# Minibinder design against a Bacillota transposase

The target is a putative transposase from Bacillota, possibly just one domain of it. Its site combines helices and loops, with many lysines and arginines around a few nonpolar side chains.

Target sequence: MCQALDIPRSTYYESLTKTESNRDRENREYTDKIRHIHEESKKRYGAPKIHKALEKQGYSISLKRVQRLMRKAGIKSITVKKFRPTASK

Starting binder: DDDDDDDDDEHDFLAQTVEELLEMVEEEGLGDDQREYYEELKEAFEEPAGEPSPEAIEALKRLIEALEKLLS

This is the structural model for those sequences.
């Protein structure tokens, strides 16, 4: 009583594990660049300065996308004056 | 890693973005209106004990867009 199912399981799992599209790879590459610039600034640059640095390097990416990538990756600047003006204690 | 320090970083991210943009715009001799508006937003939403309101977040996002246009 072995009948073929509608969807092979290996194909289904591979589809889930192959969610990396050109956009996902591009996001990861930008996130790596953002993290690098952020660390070069001693974690002081926020999204606008990182965005400007990327534009100087010839990359065309919106500030909104830079913000989103930083937030998703947990890349935070330490120059927020309102809550922790001094670095982590 | 307390409840007060959950994933409520969106407001802080947006506020820091605004402050950096204001600095960059002010180097161009612009941004007086946007600085004044930002100072009003801070007074309206200065209580960190509560959660940031969706209105504050939207206002910061709009302010970011306005500042970006000044720089472009």
């Amino acid at each position: 009583m072995c009948q073929a199912l509608d969807i092979p399981r290996s194909t289904y799992y591979e589809s889930l594990t192959k969610t990396e599209s050109n956009r996902d790879r591009e996001n990861r590459e930008y996130t790596d660049k953002i993290r690098h610039i952020h660390e070069e600034s001693k974690k002081r640059y926020g999204a606008p300065k990182i965005h400007k640095a990327l534009e100087k390097q010839g990359y065309s990416i919106s500030l909104k996308r830079v913000q989103r990538l930083m937030r998703k990756a947990g890349i935070k600047s330490i120059t927020v004056k309102k809550f922790r003006p001094t670095a982590s204690k | 890693d307390d409840d007060d320090d959950d994933d409520d970083d969106e407001h802080d991210f947006l506020a820091q973005t605004v402050e950096e943009l204001l600095e960059m715009v002010e180097e161009e001799g612009l941004g007086d209106d946007q600085r004044e508006y930002y100072e009003e937003l801070k007074e309206a939403f200065e209580e960190p004990a509560g959660e940031p309101s969706p209105e504050a977040i939207e206002a910061l996002k709009r302010l970011i867009e306005a500042l970006e246009k000044l720089l472009s």

The 72-residue binder meets the site mainly through its first helix. All structures and outcomes here are computational calls from a model, not measurements. Each mutant is compared with the template, the best design so far. Mutated residues belong to the binder, and their contact partners to the target.

## The first helix and its flanks

The first mutant carries D5W, Q16S and E68I. Asp5 has no steady partner, Gln16 rests against Ser77 and Val80, and Glu68 against Leu63. It comes out behind in the prediction and cannot be placed reliably on the target. Shortening Gln16 may cost packing, though the other mutations could matter as much.

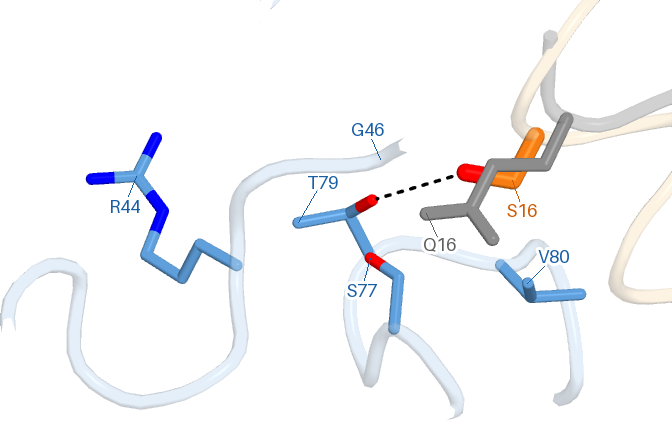
Q16S near target Ser77 and Val80, with the old side chain gray, the new one orange and target residues blue. Throughout, dashed lines are the polar contacts of just the one model drawn; a bond that most other predictions lack is treated as absent in the text.

D9E lengthens an aspartate paired with Lys76, and L14V shortens a leucine that grazes Gln67. The pair comes out far behind in the prediction, with no dependable binding pose. Valine favors helices less than leucine, which may unsettle this one.

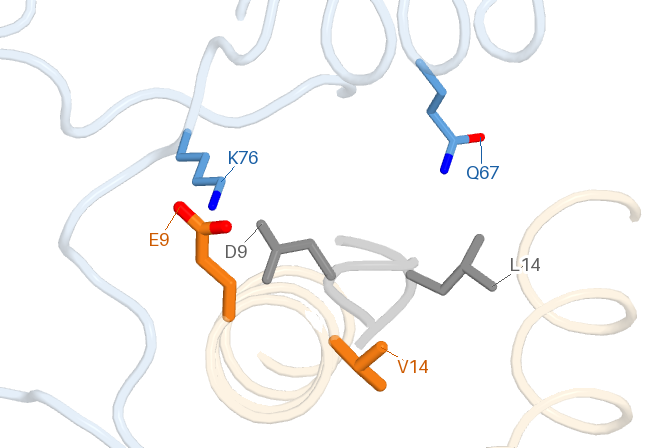
D9E and L14V, overlaid on the template's pose, with target Gln67 and Lys76.

D12E and E28D exchange acidic residues at positions without steady partners. This mutant comes out ahead in the prediction and becomes the template. Neither new residue makes a lasting contact, but binder Glu19 gains a salt bridge to Arg84 and Leu22 meets Phe83, while Gln16 loosens from Ser77. The benefit appears indirect, perhaps because glutamate suits a helix better than aspartate.

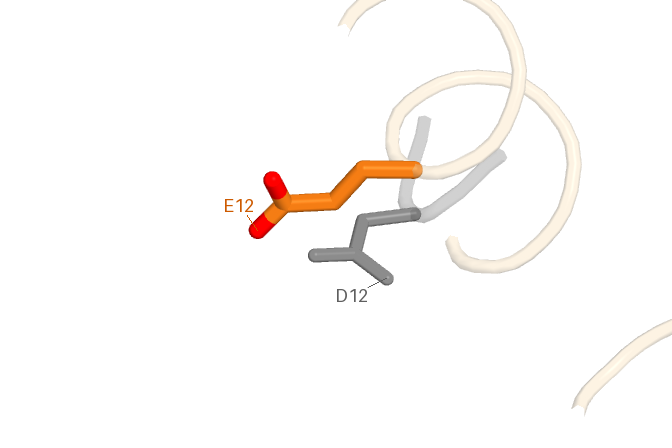
D12E, with no target residue close enough to draw.

## The nonpolar patches and nearby charges

F13T, E19K and L22T alter the phenylalanine lying against Met70, Arg71, Ile75 and Lys76, the glutamate paired with Arg84, and the leucine on Phe83. The prediction puts this mutant far behind, and its position is uncertain. Lost nonpolar surface and a lysine facing an arginine are both plausible causes.

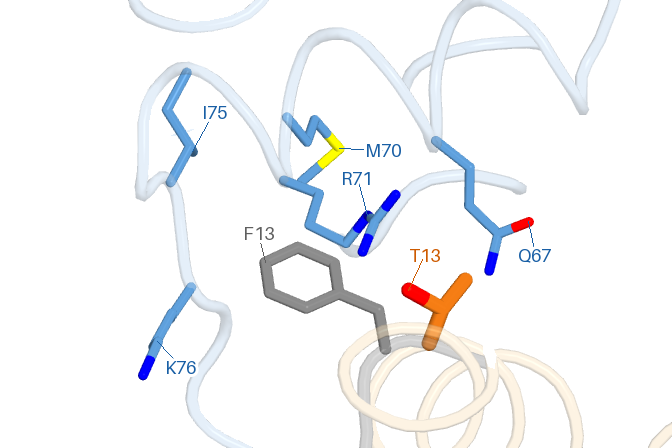
F13T, overlaid on the template's pose, near target Met70, Arg71, Ile75 and Lys76.

E19Y replaces the partner of Arg84, while D32P and E40M change second-helix residues without steady contacts. The result falls far behind in the prediction, with no trustworthy pose. Tyrosine cannot form the salt bridge, and proline may disturb the second helix.

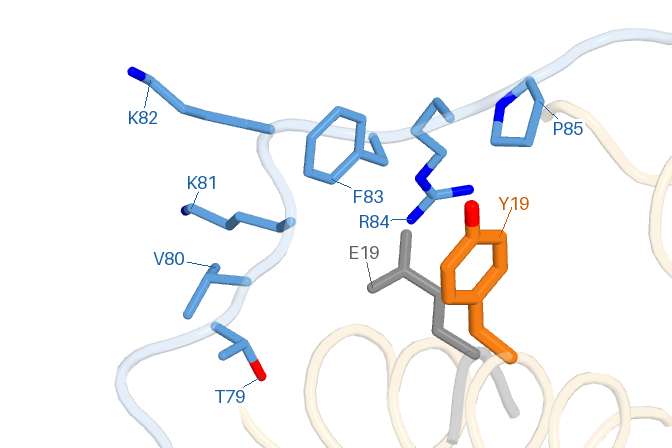
E19Y beside target Lys81, Phe83 and Arg84.

L14I changes the leucine grazing Gln67. With it, E20R replaces a glutamate that hydrogen-bonds to the Gly46 backbone and fits against Pro48 and Lys49. This mutant comes out far behind, without a clear predicted placement. Backbone NH groups at the start of a target helix welcome a carboxylate, so arginine probably fits poorly.

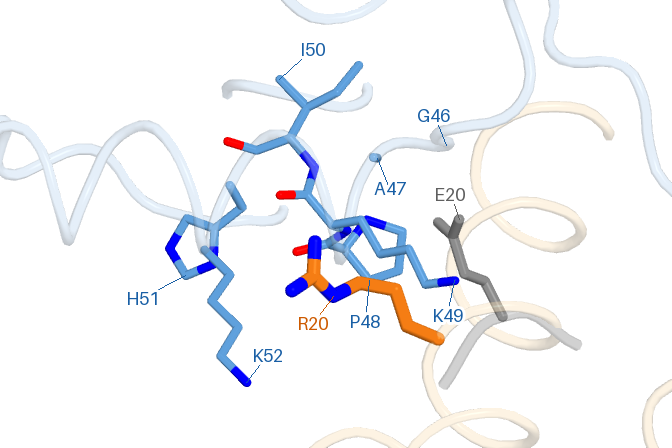
E20R, overlaid on the template's pose, near target Gly46, Pro48 and Lys49.

Next come D9S, F13V and E68K, at residues touching Lys76, the Met70 patch and Leu63, respectively. The prediction leaves the mutant far behind and settles on no pose. Valine covers less than an aromatic ring, and the binder also loses negative charge that likely complements this basic site.

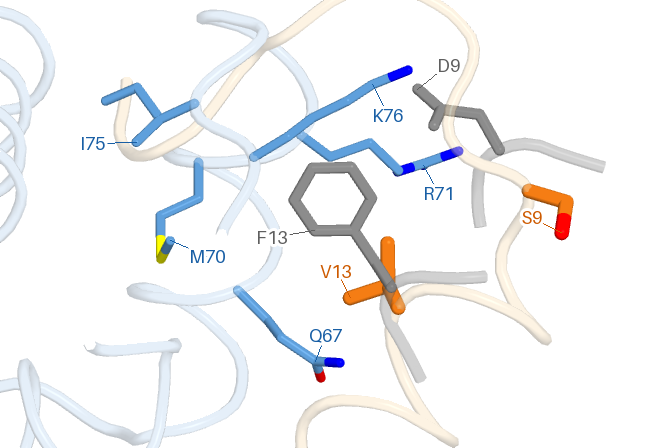
F13V and D9S, overlaid on the template's pose, with target Met70, Arg71 and Lys76.

D1E changes the free end of the chain, E10W a glutamate resting on Arg71, and A15S an alanine just reaching Arg84. Together they come out far behind in the prediction. No reliable complex emerges, possibly because tryptophan removes an acid beside Arg71.

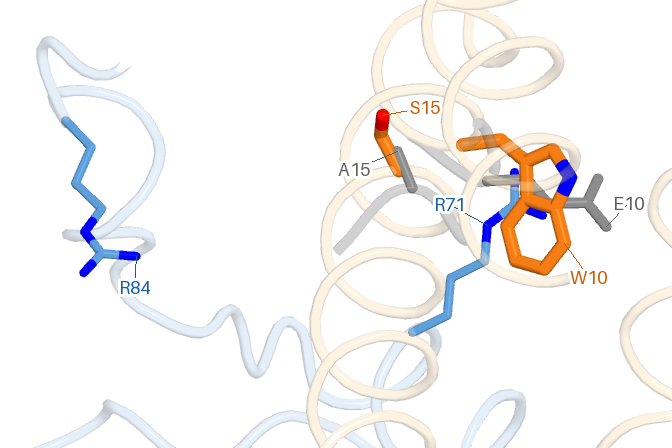
E10W and A15S with target Arg71 and Arg84.

## The middle and end of the first helix

In the mutant with A15W, Q16M and M24S, the old Ala15 brushes Arg84, Gln16 lightly touches Ser77, Thr79 and Arg84, and Met24 covers Pro48 and Lys49. It lands far behind in the prediction, its pose unresolved. Tryptophan may crowd the target loop, and serine may leave Pro48 exposed.

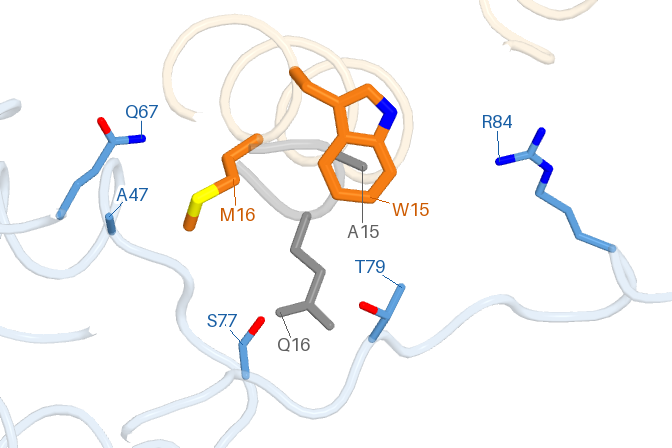
Q16M and A15W near target Ser77, Thr79 and Arg84.

L14Y and M24Y put tyrosines where leucine skims Gln67 and methionine lies on Pro48 and Lys49. Far behind in the prediction, this mutant has no convincing placement. A rigid ring may adapt less well than flexible methionine, although position 14 could also be responsible.

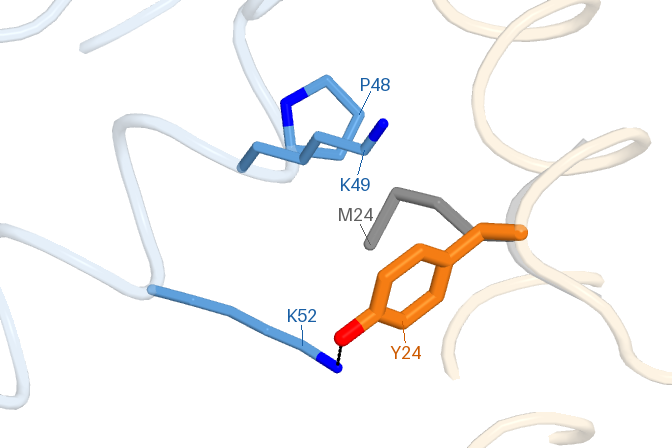
M24Y beside target Pro48, Lys49 and Lys52.

E19T, L21I and K42E change residues that contact Arg84, Pro48 and Phe83, in that order. The combination comes out far behind, and the prediction cannot seat it securely. Threonine gives up the salt bridge, and two new beta-branched side chains may strain the helix.

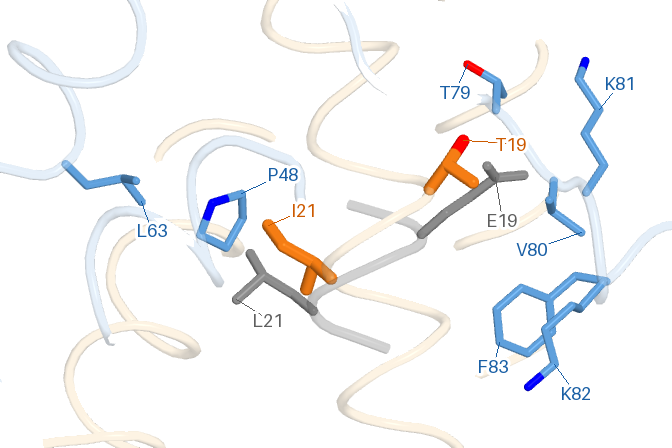
E19T and L21I near target Pro48, Lys81 and Phe83.

F13I replaces the ring on the Met70 patch, E23A the salt-bridge partner of Lys49, and F45Y a ring against Phe83 and Arg84. The prediction places the mutant far behind, with an uncertain pose. Smaller residues at position 13 may underfill the patch, but none is tested alone.

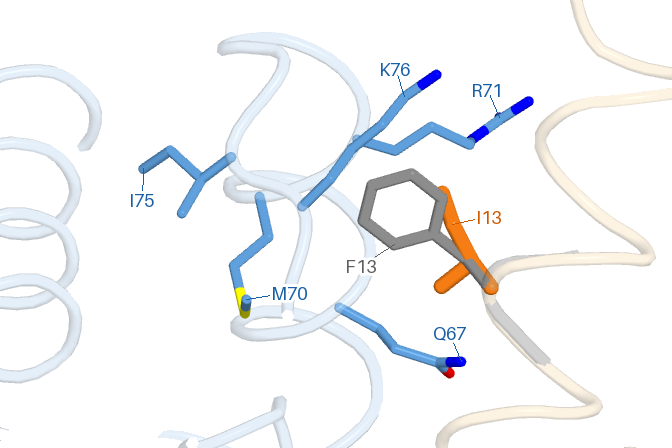
F13I, overlaid on the template's pose, near target Met70, Arg71 and Ile75.

T17N changes a threonine that packs against Pro48 and Gln67 and hydrogen-bonds to the latter. It comes with E46A, at a residue touching Pro85, and P54R, at one with no steady partner. This mutant comes out far ahead in the prediction and becomes the template. Asn17 keeps the Pro48 contact and the hydrogen bond, Ala46 and Arg54 have no steady partners, and binder Glu26 leaves Phe83. These contacts do not explain the gain, which belongs to the three mutations together.

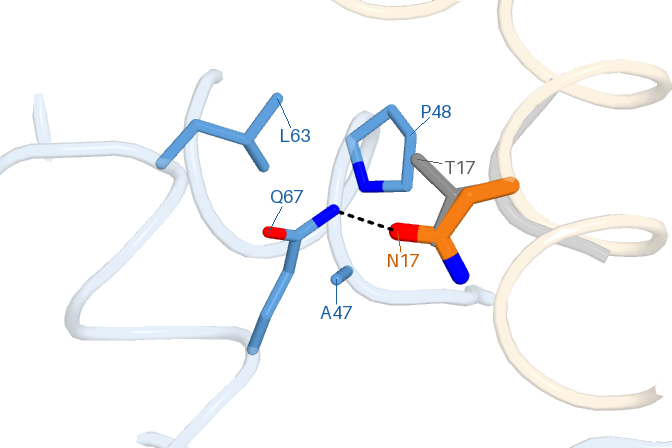
T17N with target Pro48 and Gln67.

## The target loops and Lys49

L22I reshapes the leucine on Phe83, and A44M enlarges an alanine with no steady contact. The pair drops far behind in the prediction. Neither new residue holds the target. Binder Glu19 loses Lys81 and Arg84, and Lys42 loses Phe83, although Glu65 gains packing on Lys64. Isoleucine's different branching may loosen the hold on this whole loop.

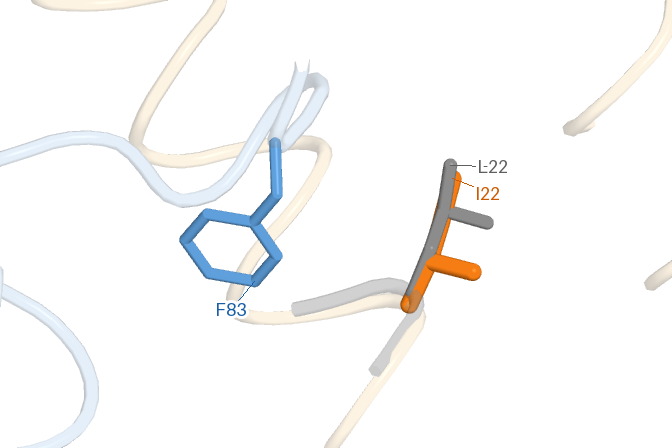
L22I beside target Phe83.

Q16D replaces the glutamine skimming Ser77, Thr79 and Arg84. E20Q neutralizes the glutamate that hydrogen-bonds to the backbone of Gly46 and Lys49. The mutant comes out far behind in the prediction. Asp16 hydrogen-bonds to Ser77 and touches Thr79, Gln20 bonds to the backbone of Arg44 and Gly46, and binder Asp9 regains Lys76. However, Glu19 loses Lys81 and Arg84, and Leu22 loses Phe83. The new bonds apparently cannot make up for those losses and the missing charge at position 20.

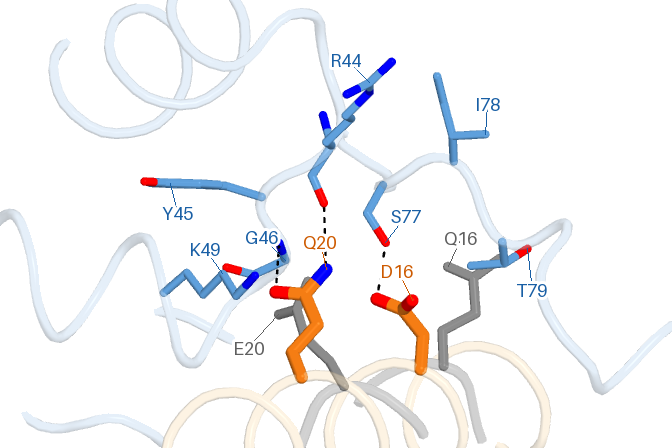
E20Q and Q16D with target Arg44, Gly46, Lys49, Ser77 and Thr79.

Q16G removes the side chain near Ser77, and E23R reverses the charge paired with Lys49. Here the prediction has the mutant far behind, with no dependable pose. Glycine tends to destabilize helices, and arginine probably repels the lysine.

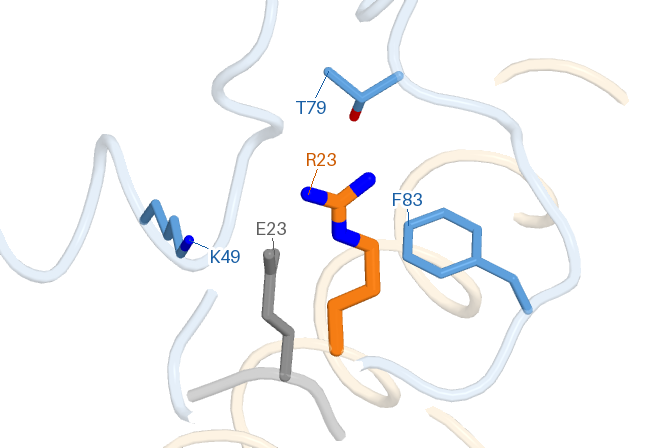
E23R near target Lys49 and Phe83.

E19Y returns, now with K61D and E65D. Glu19 packs on Lys81 and pairs with Arg84, Lys61 has no steady partner, and Glu65 pairs with Lys64. This combination comes out far behind in the prediction. Tyr19 lies on Phe83, Asp61 grazes Lys64, and Asp65 keeps its salt bridge. Binder Gln16 gains a hydrogen bond to the Arg44 backbone, while Met24 loses Lys49 and Lys42 loses Phe83. Aromatic packing seems a poor substitute for the Arg84 salt bridge, which every replacement tried at position 19 gives up.

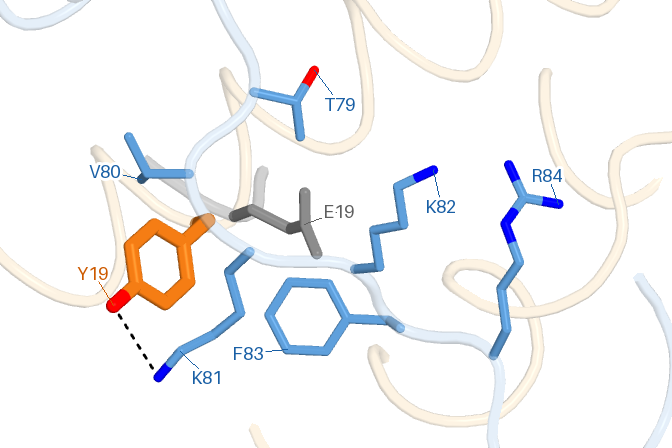
E19Y with target Lys81, Phe83 and Arg84.

D6L replaces an aspartate just touching Arg71, and E20L the glutamate bonded to the Gly46 and Lys49 backbone. The mutant falls far behind in the prediction and lacks a reliable placement. Leucine accepts no side-chain hydrogen bonds, and like arginine and glutamine it lacks the negative charge this spot appears to prefer.

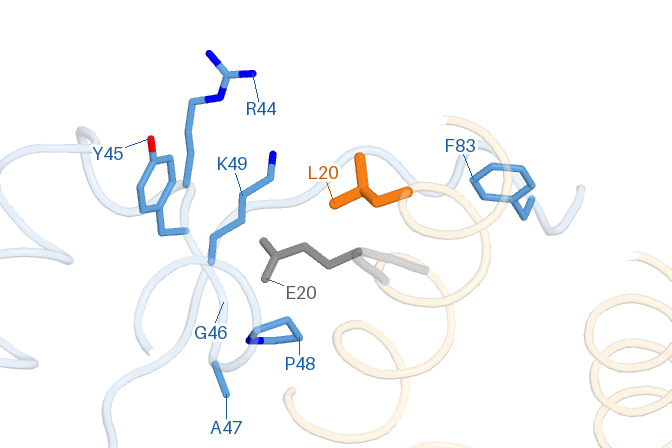
E20L, overlaid on the template's pose, near target Gly46, Pro48 and Lys49.

## What the target wants

The best design carries D12E, E28D, T17N, E46A and P54R. It comes out far ahead of the start in the prediction, with a confidently modelled interface in which binder Glu12 also pairs with target Arg84.

Best binder: DDDDDDDDDEHEFLAQNVEELLEMVEEDGLGDDQREYYEELKEAFAEPAGEPSREAIEALKRLIEALEKLLS

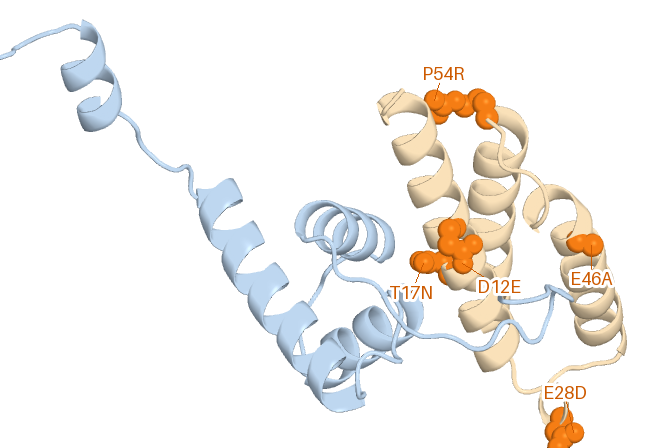
The whole complex, with the target pale blue, the binder pale orange and side chains that differ from the start as orange spheres.

The predictions favor a first helix that offers acids to the target's basic residues: Glu10 to Arg71, Glu12 and Glu19 to Arg84, and Glu23 to Lys49. Glu20 supplies a carboxylate to the backbone of Gly46 and Lys49, and Asn17 a small polar group to Gln67. On the third helix, Glu65 pairs with Lys64 and Glu68 rests on Leu63.

Between these polar contacts, the predictions favor well-fitted nonpolar side chains on the binder: aromatic Phe13 against target Met70 and Arg71, Leu21 and Met24 over Pro48, and Leu22 and Phe45 on Phe83, supported by the long side chain of Lys42.

Since every mutant combines mutations, single-position preferences remain inferences. The predictions argue against neutralizing or reversing the acids at 19, 20 and 23, shrinking Phe13, replacing interface leucines with beta-branched residues, and gaining local contacts at the expense of the target's Lys81 to Arg84 loop.